# Designing a minibinder for a *Picrophilus torridus* octanoyltransferase

The site on probable octanoyltransferase 2 from *Picrophilus torridus* mixes oily, polar and charged side chains across helices, strands and loops. Covering oily surface is favorable, but polar groups stripped of water need new partners, and a 63-residue minibinder must manage both while staying folded. Every structure and effect on binding here is computed, a model's judgment of the interface rather than a measurement.

Target sequence: MKAGHKTIDKSYMHVSLIFYSIIIFMNMPDFIIFETPMEYKPVLYFQRKLVDLRNNDKIDDTFIFLEHNDVYTAGVHYRGNDDIIRVERGGYETYHGPGQLVVYFIINLRERKMNALDLIKKIQNSVVNTLKYYNIESYPMLNEKTGVWHEDRKICSIGIAIRGFSTFHGMALNVNTDLSKFNRIMPCNFSPDIMTSMERISGRPFNINSVRERLIQSIEKEFDIKEKNIYKNVDLVGYGNGLLP

Starting binder: MRMTIEEMIEFGAMAVQSILEGAKPPVHFELEGDDDDDDPDRARVRRLVEEALEAAREEARRR

Predicted structure:
Amino acid sequence: MKAGHKTIDKSYMHVSLIFYSIIIFMNMPDFIIFETPMEYKPVLYFQRKLVDLRNNDKIDDTFIFLEHNDVYTAGVHYRGNDDIIRVERGGYETYHGPGQLVVYFIINLRERKMNALDLIKKIQNSVVNTLKYYNIESYPMLNEKTGVWHEDRKICSIGIAIRGFSTFHGMALNVNTDLSKFNRIMPCNFSPDIMTSMERISGRPFNINSVRERLIQSIEKEFDIKEKNIYKNVDLVGYGNGLLP
Amino acid sequence: MRMTIEEMIEFGAMAVQSILEGAKPPVHFELEGDDDDDDPDRARVRRLVEEALEAAREEARRR
């Protein structure tokens, strides 16, 4: 670098802008969108692969947007012994299924200079701002009630696992979710009556793809994302192997 | 690549702080790597970090 001198002249400004642009371009997060409901276990294994790759700086921060086919899972605080899929996230039982917008966050917290609570707050703010666009008032809660709430009911569940300095798992926003599916479990160690959805609040279904696009915009703003790559329906096995998007 | 000793300590401090600030049921912290570490210094640091995490969880439950 042949910076001429101490002064701010035109050539120095051009060189600085070039280096700044290169640094920003090299740190572009990836947004992965699955347009049809996905089986839970393949995506769980995908997340586990990605978090390890992220910890080794082999991929950038990755946001995964999807719906799941019907599934019940339990986080690390669940104490039952039934045949439920046990996963790394914090918390208790939950349900995923069609009509629920799920986002997984594969993010290196150390690189972003964030702690776990900062991430939870950014997720909550992203959801609150999305719901506000649809004229649904909501508010974040922490601790045992962590999530996003409308009145006295939870509309978005949040559960994170952190391995090394990177996260996986994420959030689930009830857009058109069949809320009766929660009757089988005690979501977040509460009565299943605690859950709500955009559809239940508004009395009509929403286009989940439109909600996803609005949520993406809110996430971009909240995480200060200027540039991103978007991939749709990637191969869960081949992704991240160097030459595959 | 394995976390360095310094990184394990940094992880422990970050995780303890987060737990005490209220990152309770919805967040779970895992120290990267194996329990069977052949470096005695790394194994000792891993144990200390894991003990610190458990102590923080107990303190957070007490509030």

Each design mutates the parent sequence, meaning the best binder so far.

## 1. Gly12Ala and Leu53Ile

Gly12 lies in the binder's first helix and Leu53 in its second. The starting binder cannot be placed reliably, so their contacts are unknown. True or false: these mutations weaken binding.

Prediction: False; binding improves, and this becomes the parent sequence. Neither new residue steadily touches the target. Alanine favors helices more than glycine does, so a steadier fold may help, but the mutations are not tested separately.

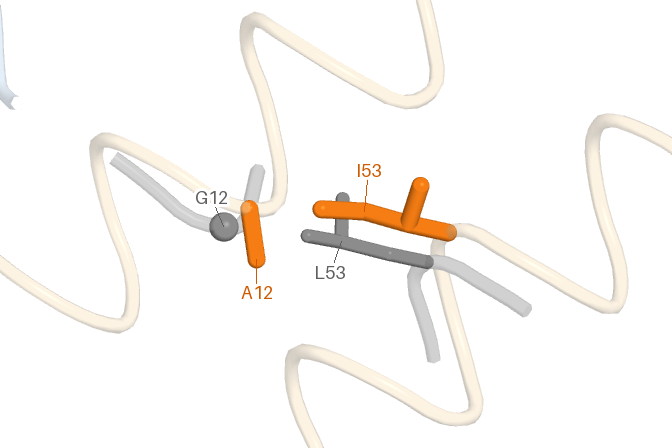
Gly12Ala and Leu53Ile, with no target residue near enough to draw; close-ups show old side chains gray, new ones orange and target residues blue. Each close-up shows one of several predicted models, with close polar atoms joined by dashes; the text goes by what most predictions agree on, which may be fewer bonds.

## 2. Glu7Asp

Glu7, in the binder's first helix, forms a salt bridge with target Arg110 and rests against target Phe165. Will the target be bound less tightly after Glu7Asp?

Prediction: No, about equally tightly, and the parent sequence stays. Asp7 keeps the salt bridge but loses the packing, while binder Met14 and Ser18 pick up target Leu109 and Ala116, respectively. Preserving the charge may be enough.

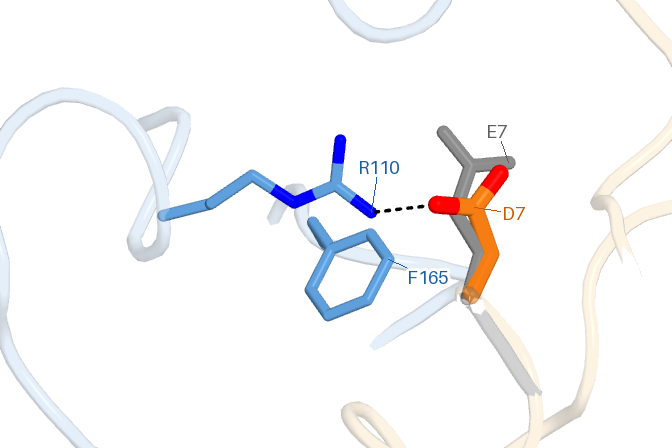
Glu7Asp beside target Arg110 and Phe165.

## 3. Glu32Ser

Binder loop residue Glu32 hydrogen-bonds to target Asn55 and touches target Arg163 and Gly164. After Glu32Ser, does binding go down?

Prediction: No, it goes up slightly, and the mutation is carried forward. Ser32 retains only Arg163. Binder Met1 gains target Asn55 and Phe165, while binder Gly22 loses its backbone hydrogen bond to target Asn143. This exchange does not clearly explain the small gain.

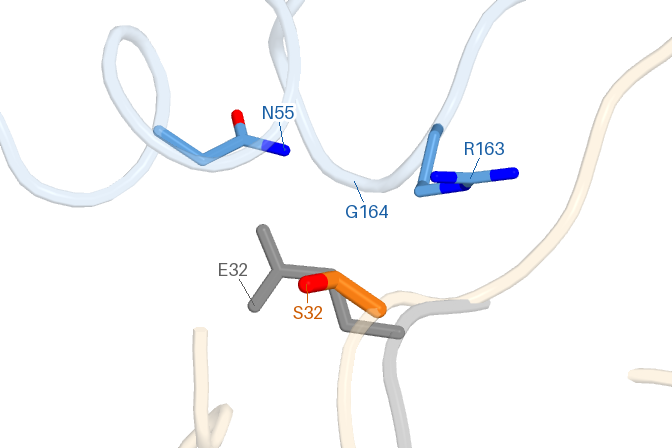
Glu32Ser with target Asn55, Arg163 and Gly164.

## 4. Met1Tyr and Met3Tyr

In the binder's opening loop, Met1 touches target Asn55 and Phe165, and Met3 touches target Gly164 and Phe165. Does the double tyrosine variant gain or lose affinity?

Prediction: It loses affinity and is dropped. The binder no longer has a dependable placement. Rigid rings may fit poorly where flexible methionines lay, though either mutation could be responsible.

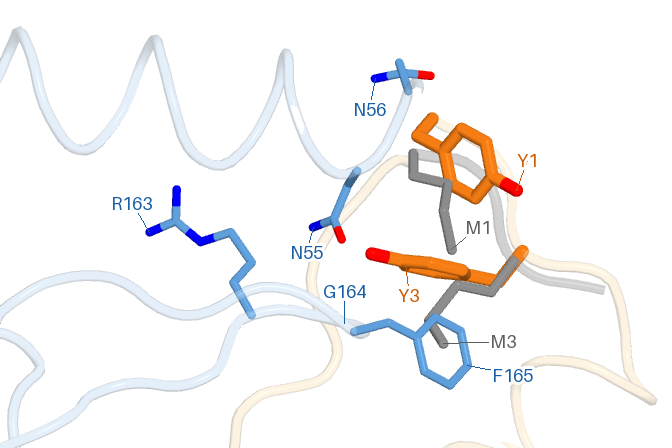
Met1Tyr and Met3Tyr near target Asn55, Asn56, Arg163, Gly164 and Phe165.

## 5. Glu7Asp

In the parent sequence, now carrying Ser32, Glu7 still pairs with target Arg110 and touches target Phe165. True or false: with Glu7Asp, the binder holds the target less well.

Prediction: False; it binds about as well, and Glu7 stays. Asp7 keeps both interactions, again suggesting that either acidic side chain suits this arginine.

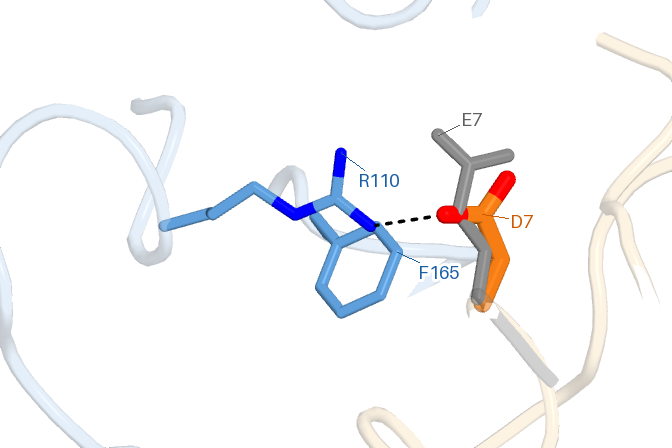
Glu7Asp with target Arg110 and Phe165.

## 6. Met1Ser

Binder Met1 lies against target Asn55 and Phe165. Will the target be bound less tightly after Met1Ser?

Prediction: No, about as tightly, and the parent sequence is unchanged. Ser1 trades that packing for a hydrogen bond to target Asn56, and binder Gly22 regains its bond to target Asn143. The terminal methionine's contacts appear replaceable.

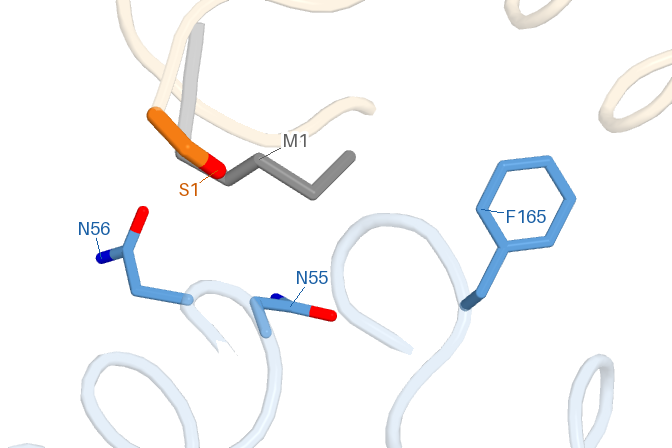
Met1Ser near target Asn55, Asn56 and Phe165.

## 7. Glu7Leu, Ser18Tyr and Phe29Leu

On the binder's first helix, Glu7 meets target Arg110 and Phe165, and Ser18 grazes target Asn115, Ala116 and Leu117. On its strand, Phe29 presses against target Ala116 and Ile162. After these three mutations, does binding go down?

Prediction: Yes, it falls sharply, and the design is discarded. No trustworthy arrangement emerges. Leucine cannot form a salt bridge, tyrosine may crowd the interface, and losing the phenyl ring may leave a gap, but their shares cannot be separated.

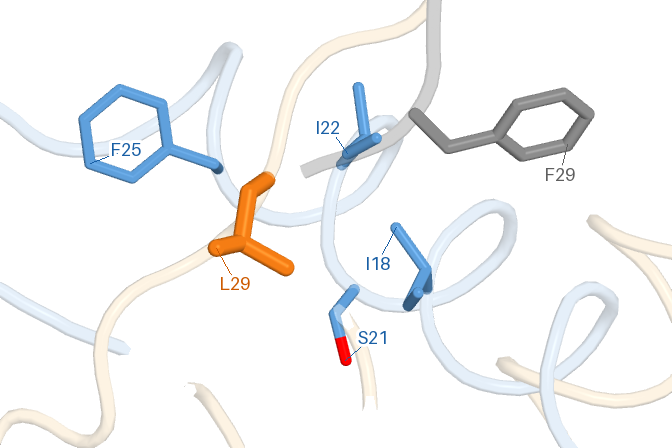
Phe29Leu, with the parent binder overlaid on this design's pose, near target Ile18, Ser21, Ile22 and Phe25.

## 8. Met3Tyr, Phe11Gln and Phe29Ile

Binder Met3 and first-helix Phe11 both cover target Gly164 and Phe165, while binder Phe29 meets target Ala116 and Ile162. Does this triple variant gain or lose affinity?

Prediction: It loses affinity and is set aside. Its position on the target is uncertain. Each mutation alters a hydrophobic contact, so disrupted packing is plausible, although none can be singled out.

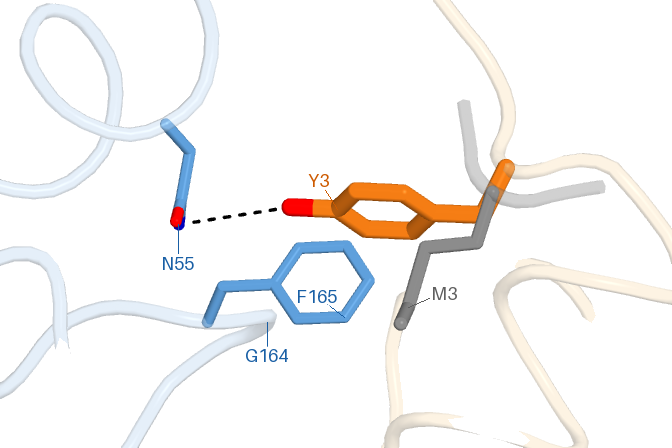
Met3Tyr beside target Asn55, Gly164 and Phe165.

## 9. His28Trp

His28, in the binder's strand, touches target Val76 and Glu88, and its backbone hydrogen-bonds to that of target Ile160 and Ile162. True or false: His28Trp weakens binding.

Prediction: True, it binds far less well, and His28 stays. The binder loses any well-defined position. Tryptophan's larger ring probably cannot fit here without disrupting the strand pairing.

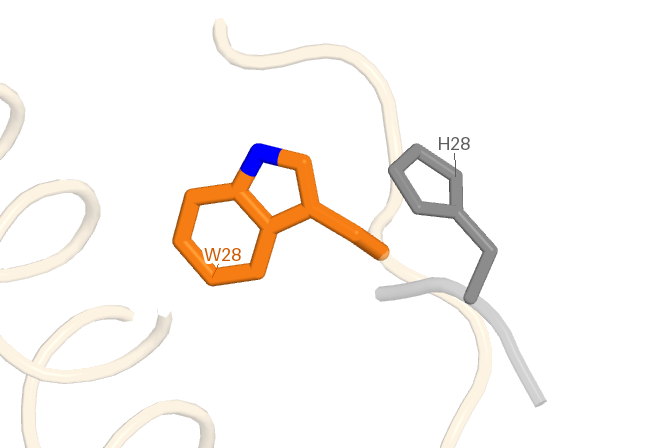
His28Trp, with the parent binder overlaid on this design's pose and no target residue near enough to draw.

## 10. Met1Asp and Pro26Phe

Binder Met1 touches target Asn55 and Phe165. Binder loop residue Pro26 touches target Ile120 and Thr146 and shares a backbone hydrogen bond with target Ile160. Will these mutations loosen binding?

Prediction: No, it is about equally tight, and neither is kept. Asp1 touches target Asn56. Phe26 preserves the backbone bond and contacts target Gly91, Tyr92, Glu144 and Thr146. There seems to be room for a ring, though opposing effects could be cancelling.

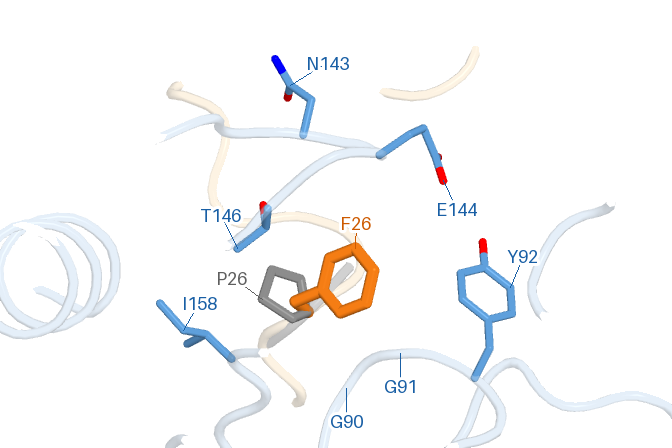
Pro26Phe among target residues including Gly91, Tyr92, Glu144 and Thr146.

## 11. Lys24Gly, Ser32Glu and Asp37Glu

All three sit in binder loops. Lys24 forms a salt bridge with target Glu144, Ser32 touches target Arg163, and Asp37 has no lasting target contact. After these mutations, does binding go down?

Prediction: No, it rises greatly, and this becomes the parent sequence. Gly24 only brushes target Asn143, the restored Glu32 touches target Asn55 and Arg163, and Glu37 finds no steady target partner. Binder Gly22 and Pro25 gain backbone hydrogen bonds to target Asn143 and His77, respectively, and binder Ser18 settles against target Ala116. Glycine may let the loop seat better, outweighing the lost salt bridge, but no design isolates it.

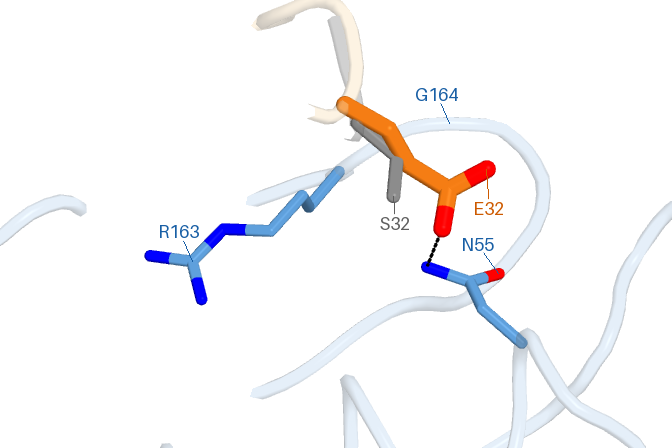
Ser32Glu with target Asn55, Arg163 and Gly164.

## 12. Pro25Ser and Glu30Tyr

Binder Pro25 makes backbone hydrogen bonds to target His77 and Gly91 and touches target Asn143 and Glu144. Binder strand residue Glu30 pairs backbones with target Ile162 and Gly164 and forms a salt bridge with target Arg163. Does this variant gain or lose affinity?

Prediction: Neither; affinity is about unchanged, and the parent sequence stays. Those backbone bonds survive. Ser25 adds hydrogen bonding to target Glu144, while Tyr30 loses the salt bridge but lies against Arg163 and hydrogen-bonds to the backbone of target Glu88. Backbone pairing may matter more here than charge.

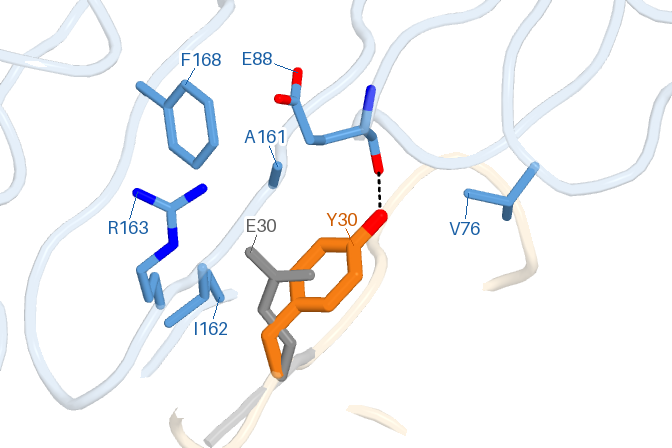
Glu30Tyr among target residues including Val76, Glu88, Ile162 and Arg163.

## 13. Pro25Ser

Now binder Pro25, which lies against target Asn143 and Glu144, changes alone. True or false: with Pro25Ser, the binder no longer binds as well.

Prediction: False; it binds about as well, and Pro25 remains. Ser25 keeps the backbone bonds to target His77 and Gly91 and hydrogen-bonds to Glu144, suggesting that the proline ring is dispensable.

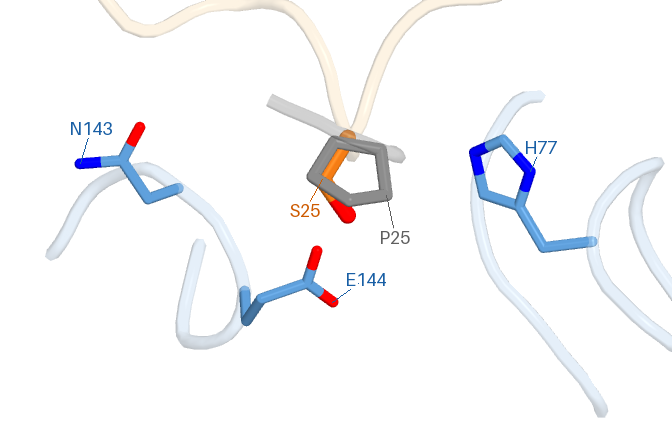
Pro25Ser with target His77, Asn143 and Glu144.

## 14. Leu48Gln

Leu48, in the binder's second helix, makes no persistent target contact. Will the target be bound less tightly after Leu48Gln?

Prediction: No, more tightly, and this becomes the parent sequence. Gln48 has no steady target partner either, so contacts do not explain the gain. A polar side chain may suit the binder's own fold better here.

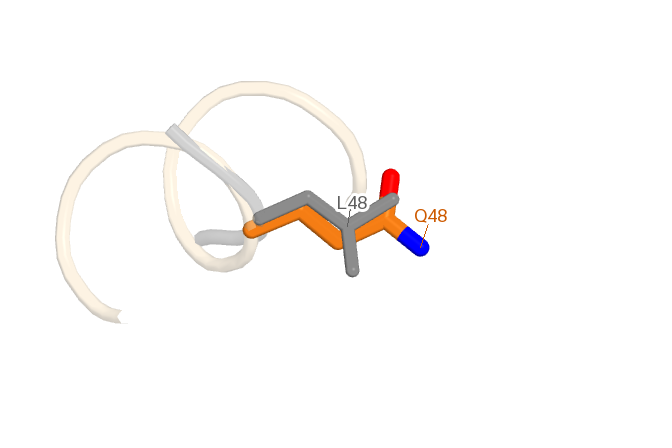
Leu48Gln, with no target residue close enough to show.

## 15. Met14Phe

Met14, in the binder's first helix, rests against target Asn115. After Met14Phe, does binding go down?

Prediction: Yes, it goes down, and Met14 stays. Phe14 keeps Asn115 and adds target Leu109 and Ile162, but binder Glu7 loses its packing with target Phe165, as does binder Glu10 with target Arg110. The rigid ring may nudge the helix away from those partners.

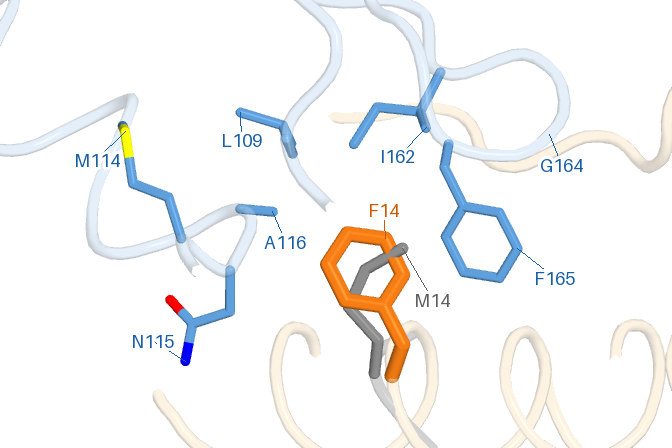
Met14Phe among target residues including Leu109, Asn115, Ile162 and Phe165.

## 16. Gly22Thr

Binder loop residue Gly22 shares a backbone hydrogen bond with target Asn143. Does the Gly22Thr variant gain or lose affinity?

Prediction: It loses affinity and is not kept. Thr22 preserves the bond and touches target Leu117, but binder Ala23 loses that leucine and binder Pro25 loses its packing with Asn143. A branched side chain may distort a turn that glycine adopts easily.

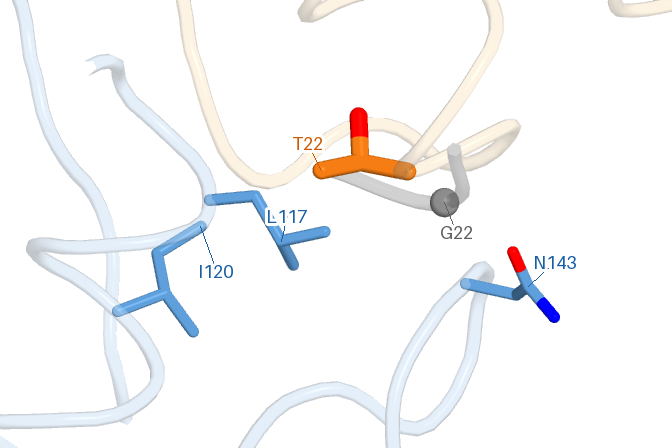
Gly22Thr near target Leu117, Ile120 and Asn143.

## Which design comes out best?

Design 14 does, with predicted binding far better than the start and a confidently modelled interface. It carries Gly12Ala, Lys24Gly, Asp37Glu, Leu48Gln and Leu53Ile, with position 32 back to glutamate.

Final binder: MRMTIEEMIEFAAMAVQSILEGAGPPVHFELEGDDDEDDPDRARVRRQVEEAIEAAREEARRR

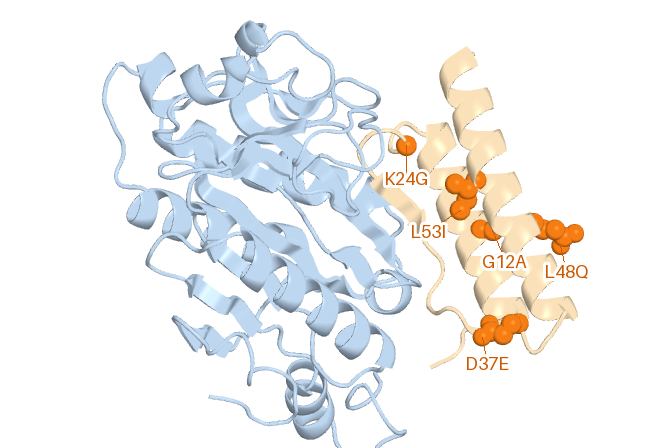
The final complex, with the target pale blue, the binder pale orange and side chains that differ from the start as orange spheres.

## What does this target want from a binder?

The predictions favor backbone pairing between binder residues 26 to 30 and target Ile160, Ile162 and Gly164. Hydrophobic binder Val27 and Phe29 cover the patch around target Ala116 and Ile162, and binder position 28 strongly prefers histidine to tryptophan.

In the modelled complex, oily binder Met3 and Phe11 cover target Gly164 and Phe165, while acidic binder residues 7 and 10 pair with target Arg110. Either glutamate or aspartate serves at position 7. The favored binder loop has glycine at 22 and, less certainly, at 24, while positions 1 and 25 tolerate serine.

The predictions argue against tryptophan at binder position 28, phenylalanine at 14, threonine at 22, and replacing several of the hydrophobic contacts together. Added contacts do not guarantee better predicted binding, and positions away from the interface deserve attention too, as binder Gln48 shows.